Minibinder variants against a Pseudomonas HEPN AbiU2-like domain-containing protein

The target was a HEPN AbiU2-like domain-containing protein from Pseudomonas.

Target sequence: MDVQETYESLLKGYQQIVFDDLTPKLALYHSLYKKYEENNEVFLDKAGIFAYIIQSLEVDTLLLMAKLLDGKRSDRNIIKFIDFSDSNRLAINWKNGNIPAELSKKHKGLIAEQQATINRITVRRDKFLAHSDKQYFLNRAKLDEDYPVSIDDLIGVVQCFQRILTDHSFGLMSGGRASYEGVFYIAVDNLLNKIMYPEHFKWPCANPDETF

Starting binder: DAMVQRYAKVVAQIVYAIQDGDEDDPKALTFDEMLEWALDLVKDYKKAYEAGDGSAKKAEKLIKKKMKKHGVFPLDAEDLSRLVAAIRMMFQV

A model of the two together, with the target as the first chain:
Amino acid sequence: MDVQETYESLLKGYQQIVFDDLTPKLALYHSLYKKYEENNEVFLDKAGIFAYIIQSLEVDTLLLMAKLLDGKRSDRNIIKFIDFSDSNRLAINWKNGNIPAELSKKHKGLIAEQQATINRITVRRDKFLAHSDKQYFLNRAKLDEDYPVSIDDLIGVVQCFQRILTDHSFGLMSGGRASYEGVFYIAVDNLLNKIMYPEHFKWPCANPDETF
Amino acid sequence: DAMVQRYAKVVAQIVYAIQDGDEDDPKALTFDEMLEWALDLVKDYKKAYEAGDGSAKKAEKLIKKKMKKHGVFPLDAEDLSRLVAAIRMMFQV
């Protein structure tokens, strides 16, 4: 592939990872965790299977995010995309010119603002891979004390990735890729409110009788 | 209706993110104009859903009809398919 085709293919691939995979998973993780924190006793009593799902989403989002930040994994590192784009900026055609000379510096600055969080994500990925599933909780408590990463921290890093990719997409074609996280917050609210608080749920079902 | 407002805001945010590429374009819709379209769409889809017709074809038809009515630029096939799925997911329980 020539430089233009390579650039467009990379941009699409990162958009799919960030907007179509990571963002929905993080929205599910965040929304489910909020329902747990809202009322952990009722959550564990009526929706407890979702605690396992929360744990799976935490692991998956952590690993995927670390993959995007791993300097040793050349085909998935977002910094390498920034560098490729800058090195080839005069050979890459945007809708109204070339990639601006200052774009790479802007994007690396956005990543640098997240560097403390990124470092903790990387350490947690490394320590997580060294542990078995059976010992997860015992090691997790100490890992959480030493290298805390909240869901809000993860959201901040994802938003950084989204801004980088959106800047490229709007420059290339005056268009963006949608973030669908709002849909997942609504869907989880509906499902978990029906399960946890059935006497208070008032959302109309597709069938007025709520029977199947 | 608080539900229609919440759902419409999400729909407007999705389409605005796709199409807000040129703030200097006089034909570009503002977020409030997108929200007006999204409110009209969600209101009619809710009505169809409650009448037992929440199908993907019905959602697609309403999206296209309301986009034309409100001057919203058409989505490509991939984005349209994703928006159909998103609207239907918000109504599932």

All structures and binding effects here were predicted rather than measured, and could be mistaken.

The first variant carried V93->S, at the binder's C-terminal tip, an edit predicted to boost binding. Valine had rested against target F201 and W203. Serine instead met target A187 and hydrogen-bonded to N190, with a backbone hydrogen bond to K194. A small polar residue apparently suited this stretch of target helix. The variant became the parent, the best design so far and the base for further edits.

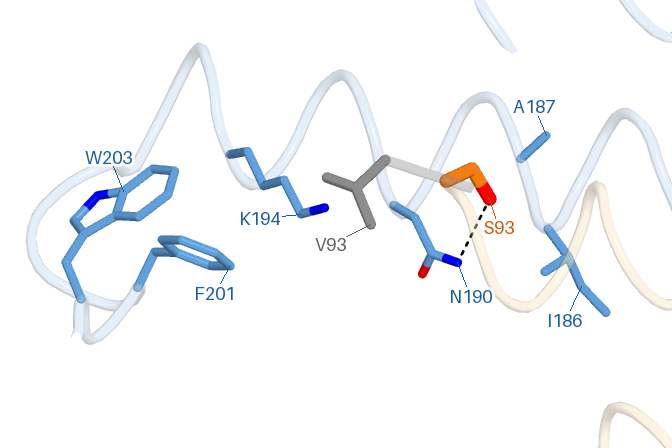
V93->S near target A187, N190, K194, F201 and W203, with the old side chain gray, the new one orange and target residues blue. Throughout, dashed lines are the polar contacts of just the one model drawn; the description keeps to bonds found in a majority of the models.

I14->Y, in binder helix 1, was expected to come out far behind the parent if tested. Tyrosine kept isoleucine's contact with target Y180 and added A178, but binder I18 lost its backbone hydrogen bond to target G176. The bulky ring may have disturbed the fit against this loop, despite new hydrogen bonds from binder R82.

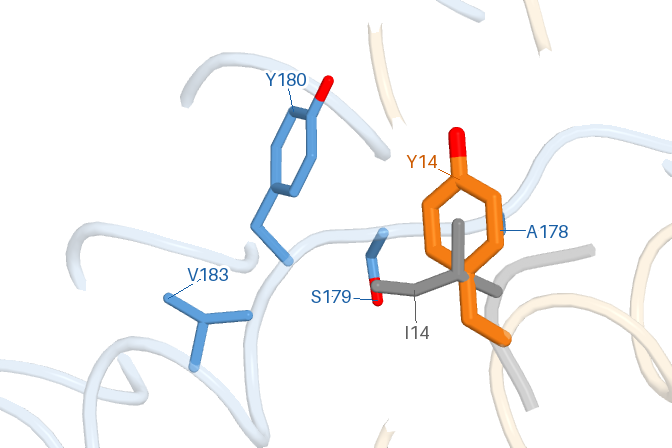
I14->Y with target A178, S179, Y180 and V183.

Between the parent and the R82->Y variant, altered in helix 4, the better predicted binder was the parent. Arginine had formed a salt bridge with target D20 and leaned on Y180, while lying near the like-charged R177. Tyrosine kept only the Y180 contact, suggesting that the bridge outweighed any repulsion.

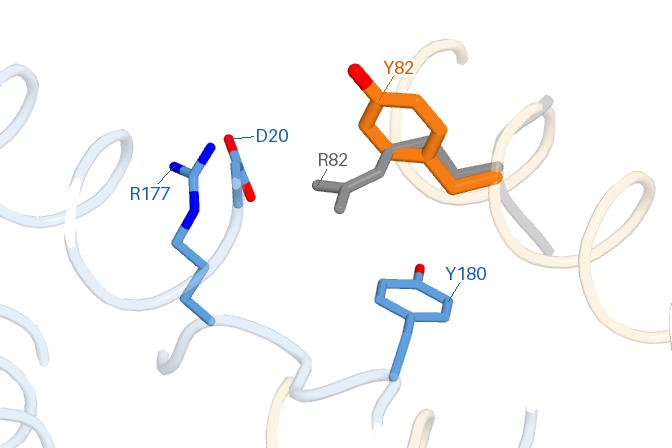
R82->Y with target D20, R177 and Y180.

D22->H, within a binder loop, strongly disfavored binding in the prediction. Aspartate had only grazed target S174, whereas histidine hydrogen-bonded to target D167 and lay against F170. These added contacts did not explain the result.

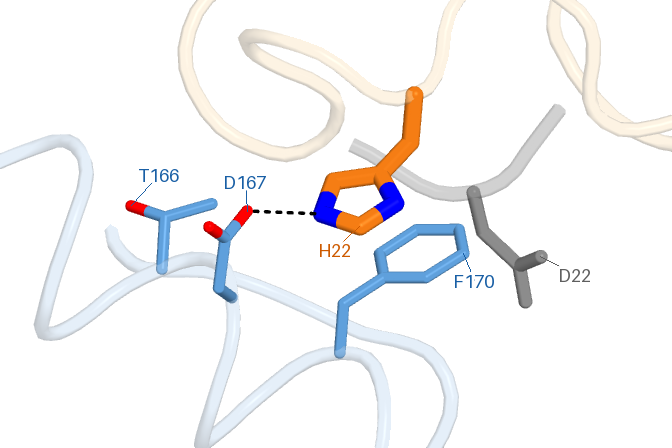
D22->H with target T166, D167 and F170, the old binder overlaid on the new pose.

With M90->V in helix 4, the computed interaction was strongly disfavored. Methionine had spanned target V183 and I186 and made a backbone hydrogen bond to N190; valine reached only V183. It was probably too short to cover this hydrophobic patch, and beta-branched residues also tend to suit helices less well.

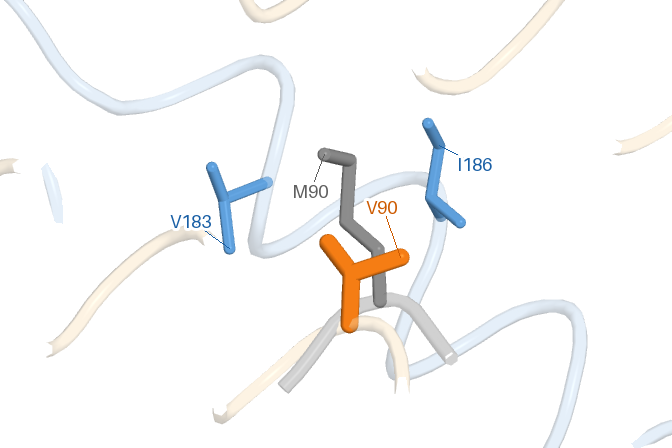
M90->V with target V183 and I186.

The R82->W variant's predicted affinity was lower than the parent's. Like tyrosine, tryptophan stayed against target Y180 but gave up the salt bridge to target D20. A larger ring was seemingly no substitute for the charge pair.

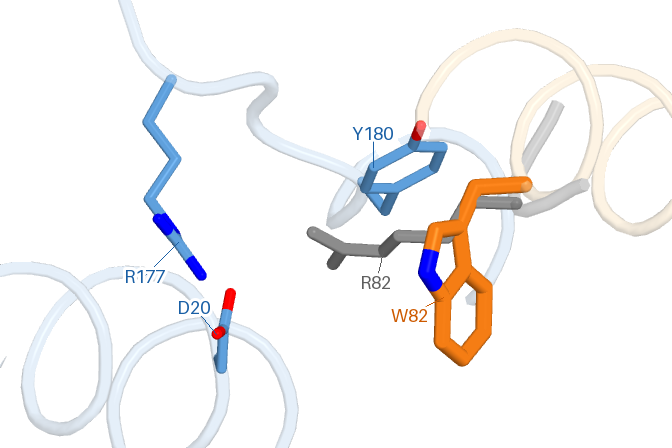
R82->W with target D20, R177 and Y180.

In this binder, R82->E was predicted to reduce binding. Glutamate hydrogen-bonded to target Y180 but, being negative, could not pair with target D20. Each replacement at this position had removed that bridge, making its loss the likeliest shared cause, and the parent kept arginine.

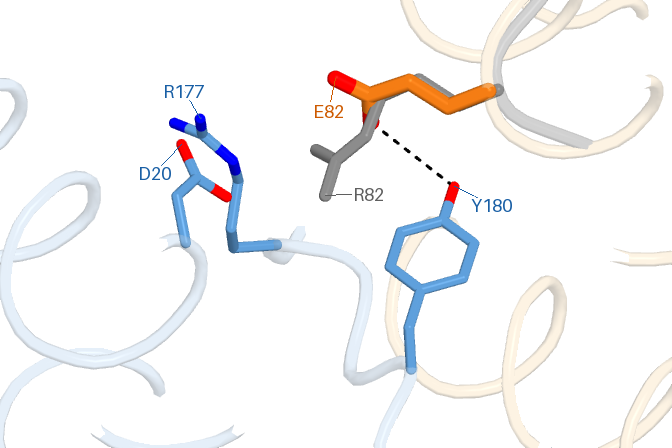
R82->E with target D20, R177 and Y180.

A17->Q, in helix 1, was expected to come out ahead of the parent in a test. Alanine had only brushed target F170 and the loop from G176 to A178. Glutamine settled against A178 and hydrogen-bonded to both the backbone and side chain of target S179. Its long reach and amide group plausibly outweighed the losses in helix 4, where binder A86 left target V183, M89 left target A187, and M90 lost its backbone bond to target N190. This variant became the parent.

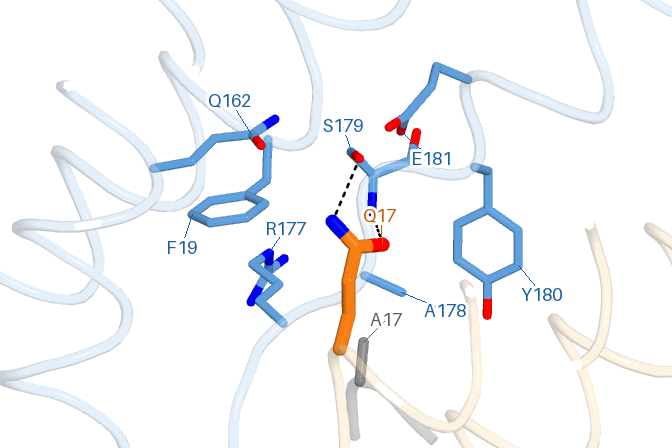
A17->Q with target F19, Q162 and R177 through E181.

Of the parent and the A86->G variant, altered in helix 4, neither was clearly the better predicted binder. Alanine had touched target Y180, while glycine only skimmed V183. Other contacts may have compensated: binder L83 gained a backbone hydrogen bond to target Y180, and binder M89 and M90 recovered their links to target A187 and N190. The parent was retained.

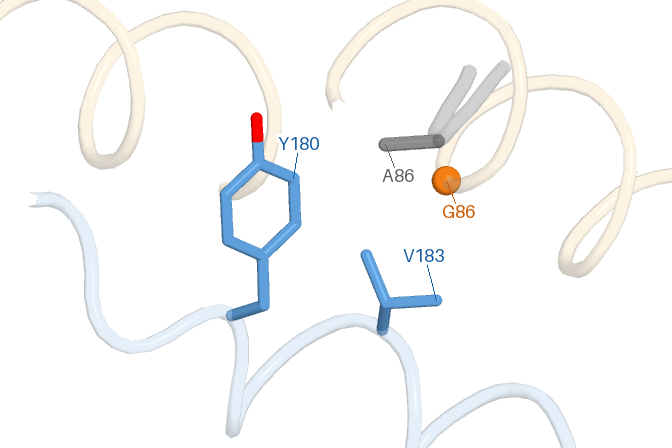
A86->G with target Y180 and V183.

R6->K, within helix 1, had a roughly neutral influence on modelled binding and was not kept. Lysine preserved the contact with target I186 but lost arginine's salt bridge to D189. That bridge therefore appeared dispensable, at least with another long, positive side chain in place.

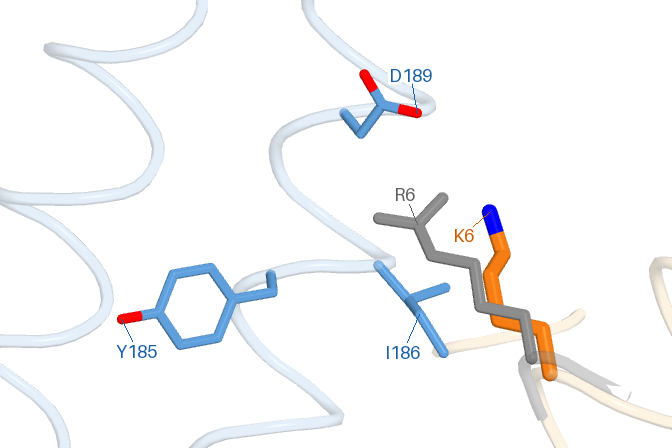
R6->K with target Y185, I186 and D189.

With Q17->G in helix 1, the predicted interaction was heavily disfavored. Glycine gave up the contact with target A178 and the hydrogen bonds to S179, scarcely reaching F170, G176 and R177. Binder M89 and M90 regained their earlier contacts, apparently too little to compensate. Glycine's flexibility may also have loosened the helix.

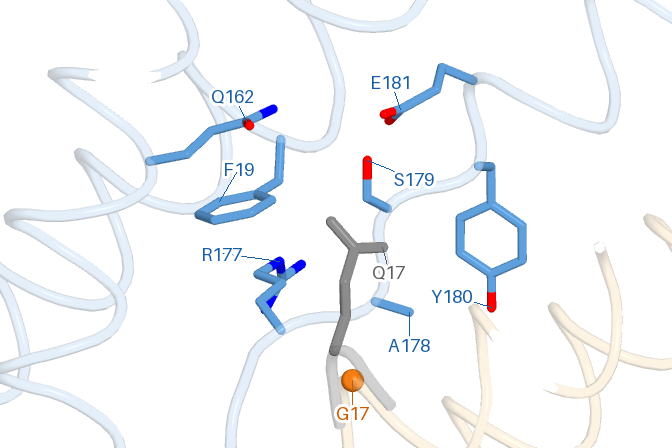
Q17->G with target F19, Q162 and R177 through E181.

The computed affinity of the D79->L variant, altered in helix 4, was far lower than the parent's. Both side chains made only glancing contact with target Y180. Binder A86 lost its own contact with that ring, while M89 and M90 regained theirs with target A187 and N190. These shifts did not readily explain so large a drop.

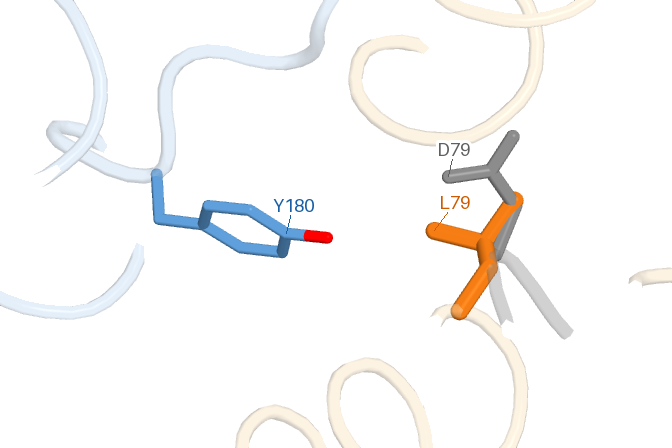
D79->L with target Y180.

In this binder, Q17->Y was predicted to reduce binding sharply. Tyrosine lost glutamine's hold on target A178 and S179, and its backbone took over the hydrogen bond to target G176 from binder I18. Helix 4 recovered some contacts. Since both a tiny and a bulky replacement fared badly, the bonds to S179 probably mattered more than filling space.

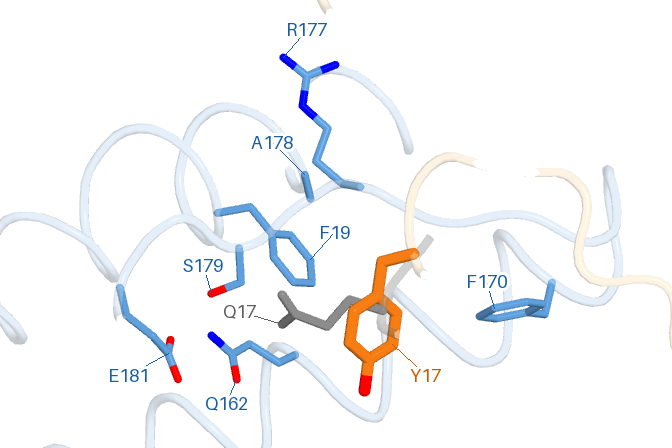
Q17->Y with target F170, R177, A178, S179 and their neighbors.

If tested, R6->Y in helix 1 was expected to trail the parent. Tyrosine kept the target I186 contact and reached A206 and N207, but lost the D189 salt bridge, while binder S93 lost its backbone bond to target K194. Lysine had shed the same bridge harmlessly, so the cause more likely lay in the ring's shape, the missing positive charge or the change at S93.

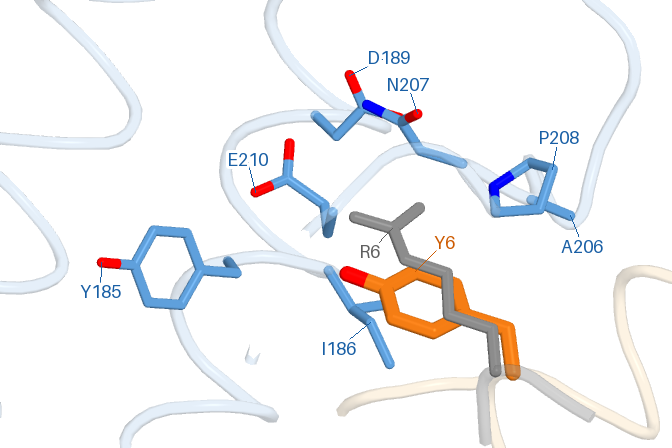
R6->Y with target I186, D189, A206, N207 and their neighbors.

Between the parent and the variant with D20->G, in the binder's loop after helix 1, the better predicted binder was the variant. Aspartate and glycine alike only brushed target F170, so the contacts offered no explanation. Glycine may have eased the turn or removed an unhelpful charge. This variant became the parent.

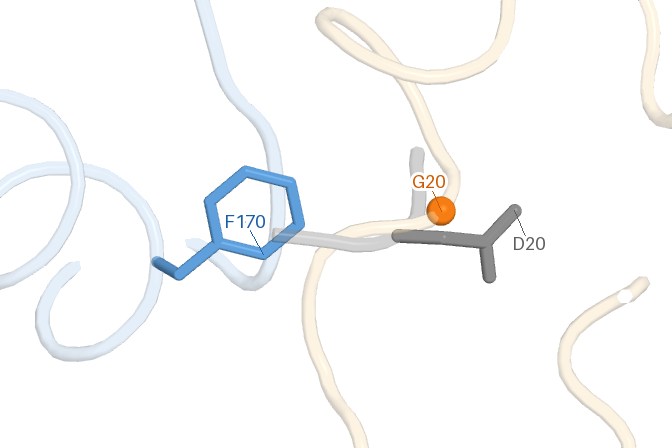
Binder D20->G with target F170.

I14->L, within helix 1, disfavored binding in the prediction. Leucine touched target A178 and Y180, just as isoleucine did in this parent, and binder D22 gained a contact with target F170. The contacts left the decline unexplained, although together with the tyrosine result it suggested a preference for isoleucine's particular shape.

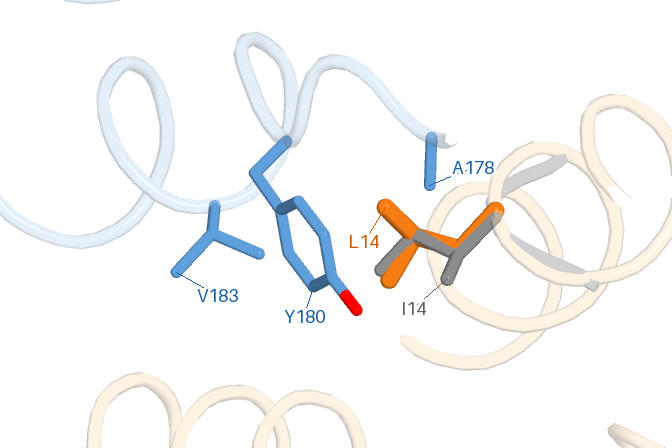
I14->L with target A178, Y180 and V183.

The best design overall combined V93->S, A17->Q and D20->G. It was predicted to bind far better than the starting binder, and its interface was modelled with confidence.

Its sequence: DAMVQRYAKVVAQIVYQIQGGDEDDPKALTFDEMLEWALDLVKDYKKAYEAGDGSAKKAEKLIKKKMKKHGVFPLDAEDLSRLVAAIRMMFQS

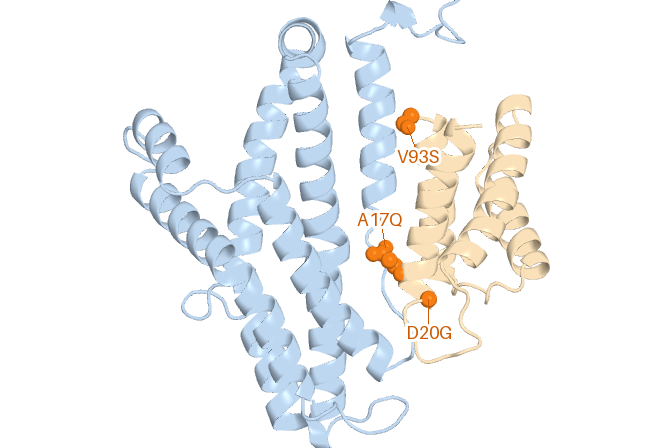
The final complex, with the target pale blue, the binder pale orange and the edits A17->Q, D20->G and V93->S as orange spheres.

The predictions favored a binder that covered target Y180, V183, I186 and A187 with well-fitted hydrophobic side chains from helices 1 and 4, notably isoleucine at 14 and a long methionine at 90. Binder Y7, V10 and M89 shared this surface, while I18 bonded to target G176 and E78 paired with target R177, though none of these was varied. Around that core, the predictions favored glutamine at 17 for target S179, arginine at 82 for target D20, and a small polar serine at 93 for target N190. At the binder's margins they preferred glycine at 20 and aspartate at 22 and 79, for reasons the contacts left open.

Binder position 6 accepted arginine or lysine, and 86 alanine or glycine. The choices predicted to weaken binding were tyrosine at 6, tyrosine or leucine at 14, glycine or tyrosine at 17, histidine at 22, leucine at 79, an aromatic or acidic residue at 82, and valine at 90.